Editing a nanobody against a YhcH/YjgK/YiaL family protein

The target is a YhcH/YjgK/YiaL family protein from Bacteroidota: MILDSLRGFERYLNLHSKFEKVFSYIIKHNLHEMEPGEYPVVGKDIYFTIWEGEGKGIEIPKLEVHDTYIDIHILLEGSETIGIRDRSRCDGENISYDPEKDIAFLEEMPENFVSLAPDNLAVIFPHDAHAPLIGEGKIKKAVFKVKM

The starting nanobody, numbered sequentially like the target, is: EVQLVESGGGLVQAGGSLRLFCAASGFTFSIHLFAWLRQAPGKRREWVAYIKSDGSTKYADSVRDRFTISRDNAKNTVSLQMNSLKPEDTAIYFCAALETRRDSLGRLIIVKLHWGQGTQVTVSS

The predicted pose of the binder on its target:
């Protein structure tokens, strides 16, 4: 997992061949002004969602994992906490993976929590089990999906 | 330094009962939530139950209707009443506490998830 400011994303462009297109898109567009919805960047290889809503409060959420896509969470407004656990420390035998949504839910608790302020990002790899949207109040965020 | 001290573990016959206790001390802000988790031999840690400061509770399906979580906010303690115990309930039971604060805008922020050392529960047939 990577936690950094949006300005710091340039440091990670060599980690994945598609990250440069994500960076170029973010530089050219004002994500803060975009309406909630789903937006393509490069077909199904790179797309993102703008989401607005209320945080889920302070709960012990189920961790989720993705097999096909890397997530890049960018907080635009409000405050968000994300629960984190390395997938190697989760039970893999009883996972019901949904290939259409690229998601599975895990019963383990988060081991760590990371807080995002506006213009912070979190890069969530398939080996990072995560629980997003922890917090109170209004949240506006972008979530980029980058195909492995 | 936050300390969580579990007690009340031990050996019990199937069908019996135990009550676990956990006392929290040394936190700076407030404990929003207490949880009990367990780890059976050769298995990963799983959650059992949690209770928020407002008294709301949640239970794993495997223990629903047999276990009851409660807390004493004045003493900063949490307990787990375990009834109708089964051999599959044999595990090390851990207390966890979610410390939170409010920021300058009144938003609830997680400070840290704290863990106890665990207490052994053994259910014999």
């Amino acid at each position: 997992m990577i936690l950094d400011s949006l300005r710091g994303f340039e440091r990670y462009l060599n980690l994945h061949s598609k990250f440069e297109k994500v960076f170029s898109y973010i530089i050219k567009h004002n994500l803060h002004e975009m309406e909630p919805g789903e937006y393509p960047v490069v077909g199904k290889d790179i797309y993102f969602t703008i989401w607005e809503g209320e945080g889920k409060g302070i709960e012990i959420p189920k961790l989720e994992v993705h097999d096909t896509y890397i997530d890049i969470h960018i907080l635009l407004e409000g405050s968000e906490t994300i629960g984190i656990r390395d997938r190697s420390r989760c039970d893999g035998e009883n996972i019901s993976y949904d290939p259409e949504k690229d998601i599975a839910f895990l019963e383990e608790m988060p081991e760590n929590f990371v807080s995002l302020a506006p213009d912070n990002l979190a890069v969530i790899f398939p080996h990072d089990a995560h629980a997003p949207l922890i917090g109170e109040g209004k949240i506006k965020k972008a979530v980029f999906k980058v195909k492995m | 330094e936050v300390q969580l001290v579990e007690s009340g573990g031990g050996l019990v016959q199937a069908g019996g009962s135990l009550r676990l206790f956990c006392a929290a001390s040394g936190f700076t802000f407030s404990i929003h939530l207490f949880a009990w988790l367990r780890q059976a031999p050769g298995k990963r840690r799983e959650w059992v139950a949690y209770i928020k400061s407002d008294g709301s509770t949640k239970y794993a399906d495997s223990v629903r209707d047999r276990f009851t979580i409660s807390r004493d906010n004045a003493k900063n303690t949490v307990s787990l009443q375990m009834n109708s115990l089964k051999p599959e309930d044999t595990a090390i039971y851990f207390c966890a506490a979610l410390e939170t604060r409010r920021d300058s805008l009144g938003r609830l922020i997680i400070v840290k998830l704290h863990w106890g050392q665990g207490t052994q529960v053994t259910v014999s047939s």

Nothing here is measured in a lab; both the structures and the effects of the edits are computed predictions.

Step 1. The binder gets isoleucine in place of Lys52, a CDR2 residue that forms a salt bridge with target Glu59. Due to this edit, the predicted interaction is undermined, and the starting design remains the parent. The variant cannot be placed reliably on the target, plausibly because a hydrocarbon side chain offers Glu59 no countercharge.

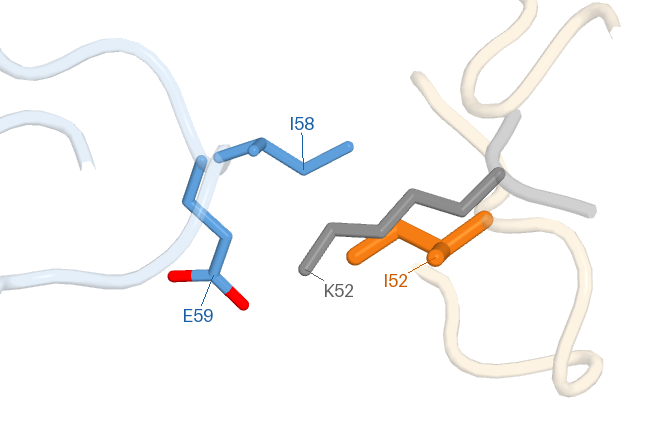
Isoleucine in place of Lys52, with the old side chain gray, the new one orange, and target Ile58 and Glu59 blue. Only one of the repeated predictions is pictured each time, with dashes for its possible hydrogen bonds; a bond that most other predictions lack is treated as absent in the text.

Step 2. Lysine goes in place of Ala35 in CDR1, which grazes target Ile60, and phenylalanine in place of Tyr50 in CDR2, which rests on Ile60 and hydrogen-bonds to target Glu59. With these edits the complex is expected to form less readily, so both are dropped. No dependable pose emerges. The missing hydroxyl could be responsible, as could a long, charged chain beside a hydrophobic residue.

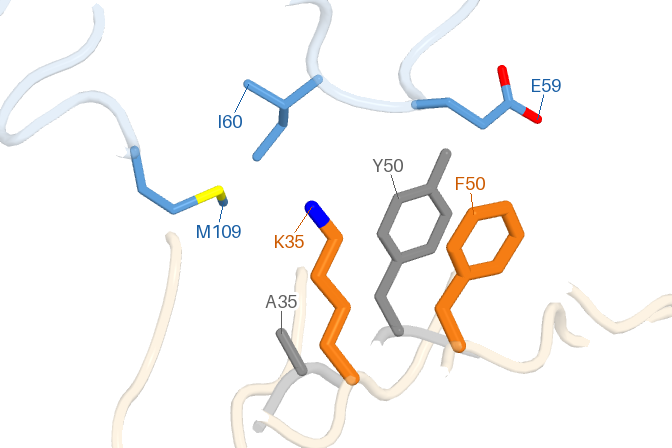
Phenylalanine for Tyr50 and lysine for Ala35, with target Glu59, Ile60 and Met109.

Step 3. This variant has tyrosine in place of His32, valine in place of Leu33 and asparagine in place of Lys52. In the parent's CDR1, His32 touches target Ile58 and hydrogen-bonds to its backbone, while Leu33 meets target Ile60. As modeled, the trio appears to impair binding and is discarded. Its placement is uncertain, though losing the Lys52 salt bridge is again a suspect.

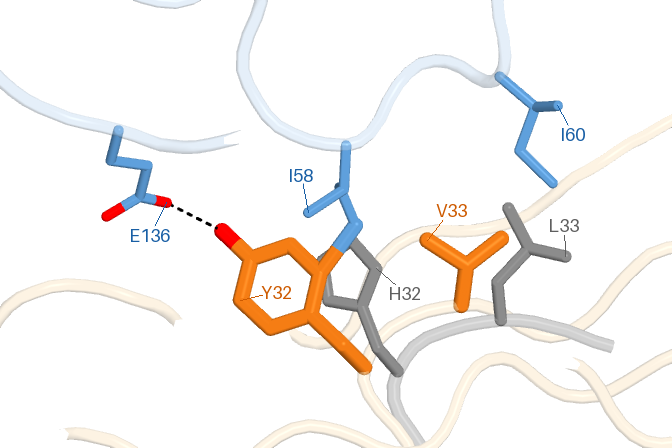
Tyrosine for His32 and valine for Leu33, with target Ile58, Ile60 and Glu136.

Step 4. Phenylalanine in place of His32 is paired with valine in place of Ile110, a CDR3 residue lying against target Ile58, Thr81 and Phe113. The pair leaves the predicted hold looser than the parent's and is not kept. Without a trustworthy pose, losing histidine's hydrogen bond and trimming a hydrophobic contact are only candidate explanations.

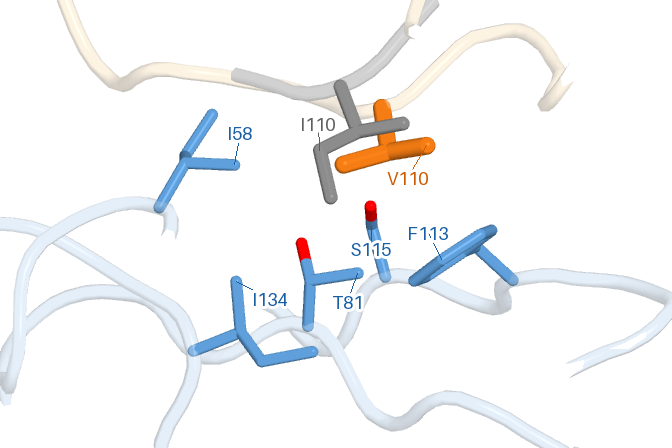
Valine for Ile110, with target Ile58, Thr81, Phe113, Ser115 and Ile134.

Step 5. Valine goes in place of His32 and histidine in place of Lys52, changing the partners of target Ile58 and Glu59. Predicted binding is down, so the parent stands. The new contacts are unresolved, but histidine is shorter than lysine and mostly neutral, so this fits the idea that the parent benefits from a positive charge near Glu59.

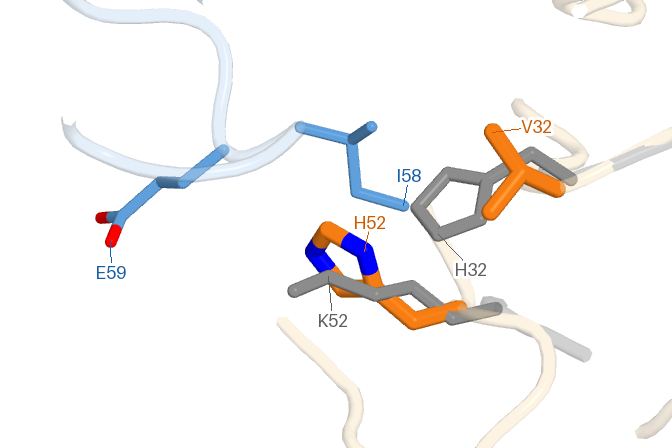
Histidine for Lys52 and valine for His32, with target Ile58 and Glu59.

Step 6. The edits are phenylalanine in place of His32, valine in place of Leu33 and glutamate in place of Arg101. The first two positions contact target Ile58 and Ile60, while Arg101 in CDR3 has no lasting partner. Introducing them lowers predicted affinity, and none carries forward. There is no reliable structure to show which one matters.

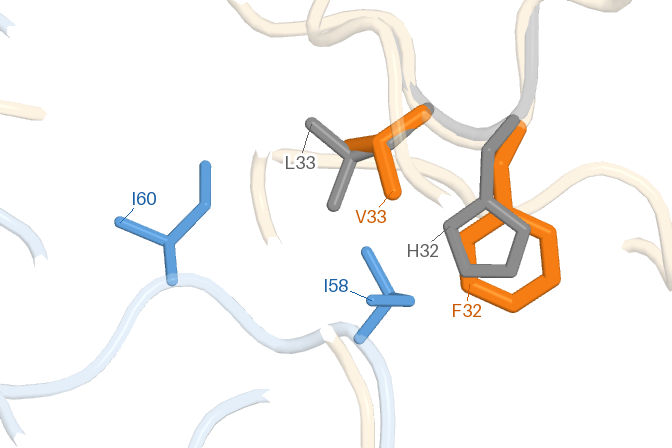
Valine for Leu33 and phenylalanine for His32, overlaid on the parent's pose with target Ile58 and Ile60.

Step 7. CDR3 receives asparagine in place of Asp103, valine in place of Ile110 and alanine in place of Leu113. Asp103 has no steady partner, Ile110 meets target Ile58, Thr81 and Phe113, and binder Leu113 leans on target Met109 and Phe113. Due to these edits, the predicted interaction is reinforced, and this becomes the parent. Asn103 hydrogen-bonds to target Ser79, Val110 keeps Ile58 and Phe113, and Ala113 keeps Phe113. Binder Arg107 also gains a hydrogen bond to the backbone of target Lys138. The new polar contacts may help, and smaller side chains may let the loop settle, but no edit can be credited alone.

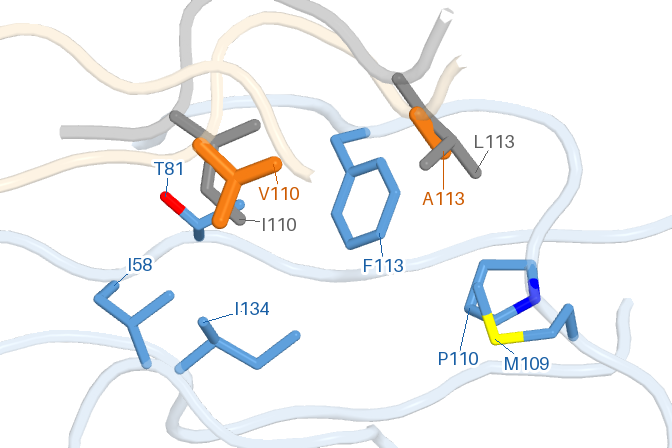
Valine for Ile110 and alanine for Leu113, with target Ile58, Thr81, Met109, Pro110, Phe113 and Ile134.

Step 8. Histidine goes in place of Arg102, the CDR3 residue that forms a salt bridge with target Glu136. If the binder takes this edit, the complex is predicted to form far less readily, so arginine stays. No convincing pose remains. Histidine probably lacks both the reach and the charge to pair with Glu136.

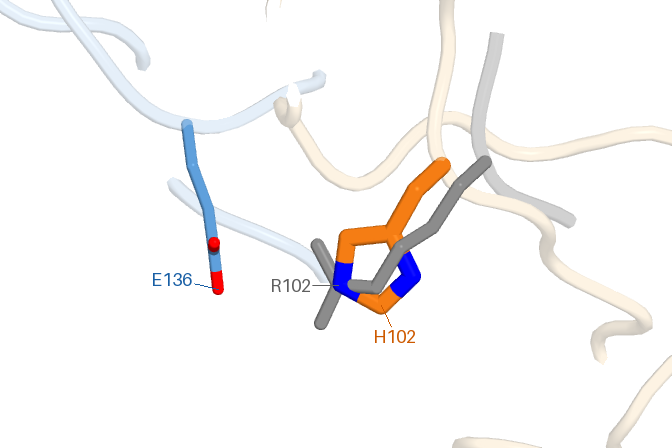
Histidine for Arg102, with target Glu136.

Step 9. The only edit is phenylalanine in place of His32, which in this parent rests against target Ile58. As modeled, it appears to enhance binding, and it is carried forward. Phe32 makes no steady target contact, so its own interactions do not explain the gain. Instead the pose shifts: binder Leu33 moves from target Glu59 and Ile60 to Ile58, and framework Arg45 meets target Lys62 and Met109. The benefit is probably indirect. The same edit is part of the unfavorable combinations in steps 4 and 6, so its company seems to matter.

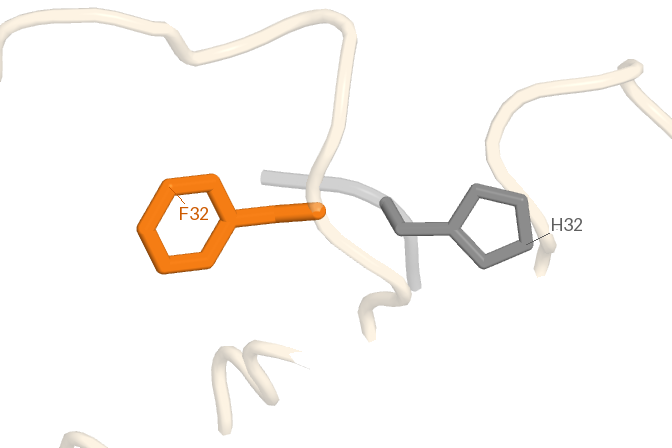
Phenylalanine for His32, with the old binder overlaid on the new pose and no target residue near enough to draw.

Step 10. The binder takes isoleucine in place of Leu33, arginine in place of Tyr50 and proline in place of Leu98 in CDR3. All three original residues touch target Ile58, and Tyr50 also contacts and hydrogen-bonds to Glu59. The edits leave the predicted hold much looser, and the parent is retained. No pose is dependable, but reshaping three neighbors of Ile58 could spoil the fit, and proline may distort the loop.

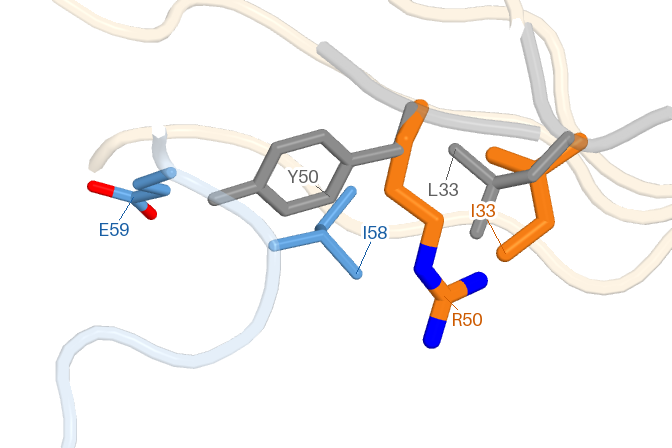
Arginine for Tyr50 and isoleucine for Leu33, overlaid on the parent's pose with target Ile58 and Glu59.

Step 11. CDR3 gets isoleucine in place of Val110, proline in place of Val111 and methionine in place of Ala113. All three sit by target Phe113, Val111 only marginally, and Val110 also meets target Ile58 and Ile134. Predicted binding is sharply down, and the set is rejected. The variant has no clear placement. Added bulk may crowd Phe113, or proline, with its constrained backbone and missing amide hydrogen, may misshape this stretch.

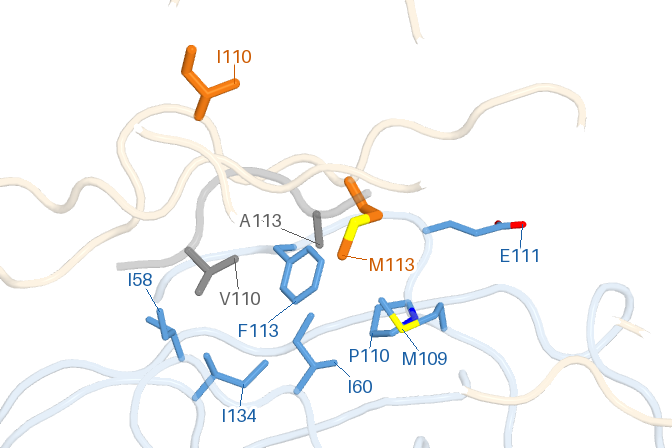
Methionine for Ala113 and isoleucine for Val110, with target residues including Ile58, Met109, Phe113 and Ile134.

Step 12. Glutamine goes in place of Ser53, a CDR2 residue with no stable target contact, and asparagine in place of Arg107 in CDR3. Arg107 lies along target Glu136 and Gly137 and hydrogen-bonds to the backbones of Glu136 and Lys138. Introducing the pair raises predicted affinity, making it the parent. Asn107 hydrogen-bonds to target Ser79 and still touches Glu136, while binder Leu108 gains a backbone-to-backbone hydrogen bond with Glu136. A shorter side chain may let the main chains approach. Gln53 finds no steady partner, though its contribution is not tested separately.

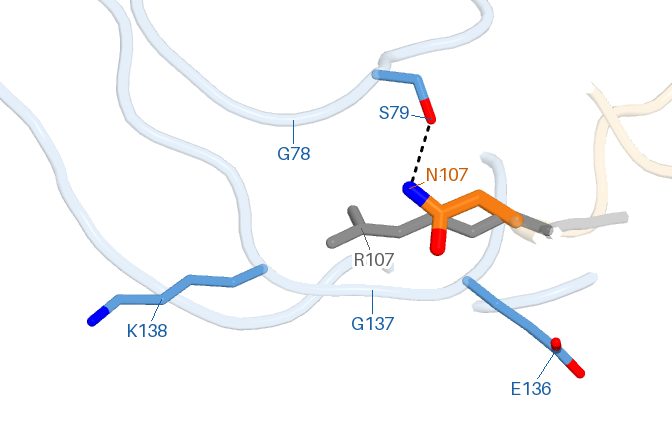
Asparagine for Arg107, with target Gly78, Ser79, Glu136, Gly137 and Lys138.

Step 13. The edits are tryptophan in place of Leu108, leucine in place of Val110 and phenylalanine in place of Val111. Leu108 sits against target Glu136, Val110 touches target Ile58, Phe113 and Ile134, and Val111 brushes Phe113. Due to these edits, the predicted interaction is badly undermined, so the parent stays. Trp108 still touches Glu136 but lacks the backbone bond, Leu110 trades Ile58 for target Ile60, and Phe111 has no lasting contact. Binder Gln39 and Tyr50 lose hydrogen bonds to target Glu107 and Glu59, and binder Arg44 ends up near the like-charged target Lys62. The extra bulk seems to push the wider interface out of register.

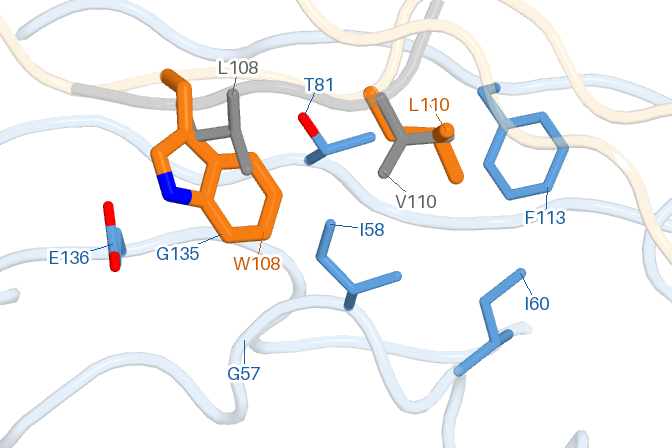
Leucine for Val110 and tryptophan for Leu108, with target residues including Ile58, Ile60, Phe113 and Glu136.

Step 14. Isoleucine goes in place of Leu108, whose backbone pairs with that of target Glu136, and methionine in place of Ala113, which touches target Phe113. With both, the complex is expected to form far less readily, and neither is kept. The pose is unresolved. Branching close to the backbone could disturb the pairing, or methionine, also present in step 11, could be too large.

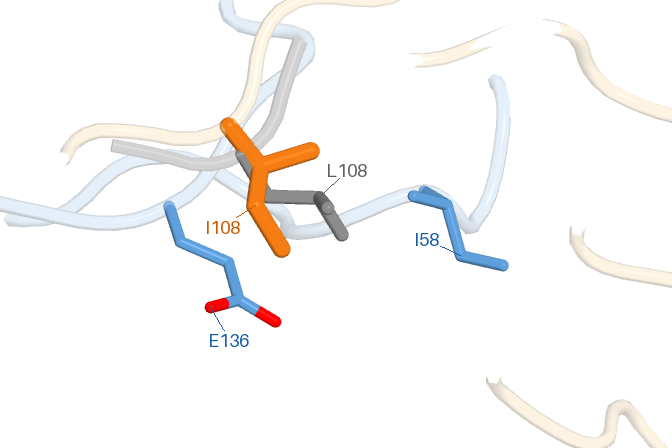
Isoleucine for Leu108, with target Ile58 and Glu136.

Step 15. The binder takes isoleucine in place of Tyr50 and, in CDR3, asparagine in place of Leu105 and arginine in place of Lys112. Tyr50 hydrogen-bonds to target Glu59, Leu105 covers target Gly78, and Lys112 skims target Phe113. As modeled, the set appears to impair binding and is dropped. Ile50 retains contact with target Ile58 and Glu59 but not the hydrogen bond, Asn105 leaves Gly78, and Arg112 remains peripheral. Binder Asn107 also loses target Ser79, and framework Phe94 loses target Met109. A new salt bridge from binder Lys58 to Glu59 apparently cannot compensate.

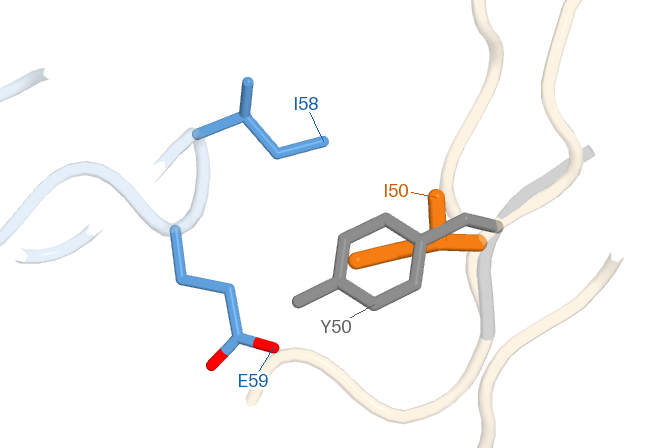
Isoleucine for Tyr50, with target Ile58 and Glu59.

The best design comes from step 12 and carries Phe32, Gln53, Asn103, Asn107, Val110 and Ala113: EVQLVESGGGLVQAGGSLRLFCAASGFTFSIFLFAWLRQAPGKRREWVAYIKQDGSTKYADSVRDRFTISRDNAKNTVSLQMNSLKPEDTAIYFCAALETRRNSLGNLIVVKAHWGQGTQVTVSS

Its predicted binding is far better than the starting design's, although confidence in the modeled interface is only moderate.

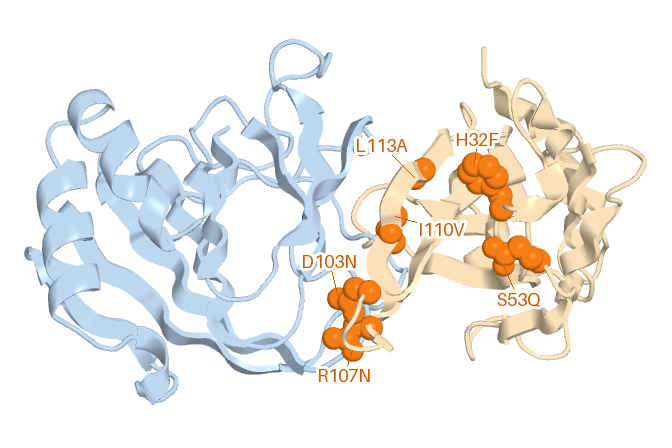
The final complex, with the target pale blue, the binder pale orange and side chains that differ from the start as orange spheres.

On this target, the predictions favor a CDR3 that combines polar anchors with compact hydrophobic residues. The clearest requirement is a long, positive side chain at binder position 102, facing target Glu136. Asn103 and Asn107 offer short amides to target Ser79, Leu105 covers target Gly78, and Leu108 pairs its backbone with that of Glu136. Small side chains at binder positions 110 and 113 appear to suit the patch around target Phe113, though that evidence comes from combined edits.

Elsewhere, the predictions favor surrounding target Ile58 with binder Leu33, Tyr50 and Leu98, keeping tyrosine's hydrogen bond to target Glu59. The framework contributes too: Arg45, Trp47, Phe94 and Trp115 cover the region around target Ile60 and Met109, and Gln39 hydrogen-bonds to target Glu107. Binder Lys52 matters in the starting pose but is not among the final contacts. The predictions argue against removing the partners of target Glu59 and Glu136 and, less certainly, against putting proline in CDR3 or adding bulk at binder positions 108, 110, 111 and 113.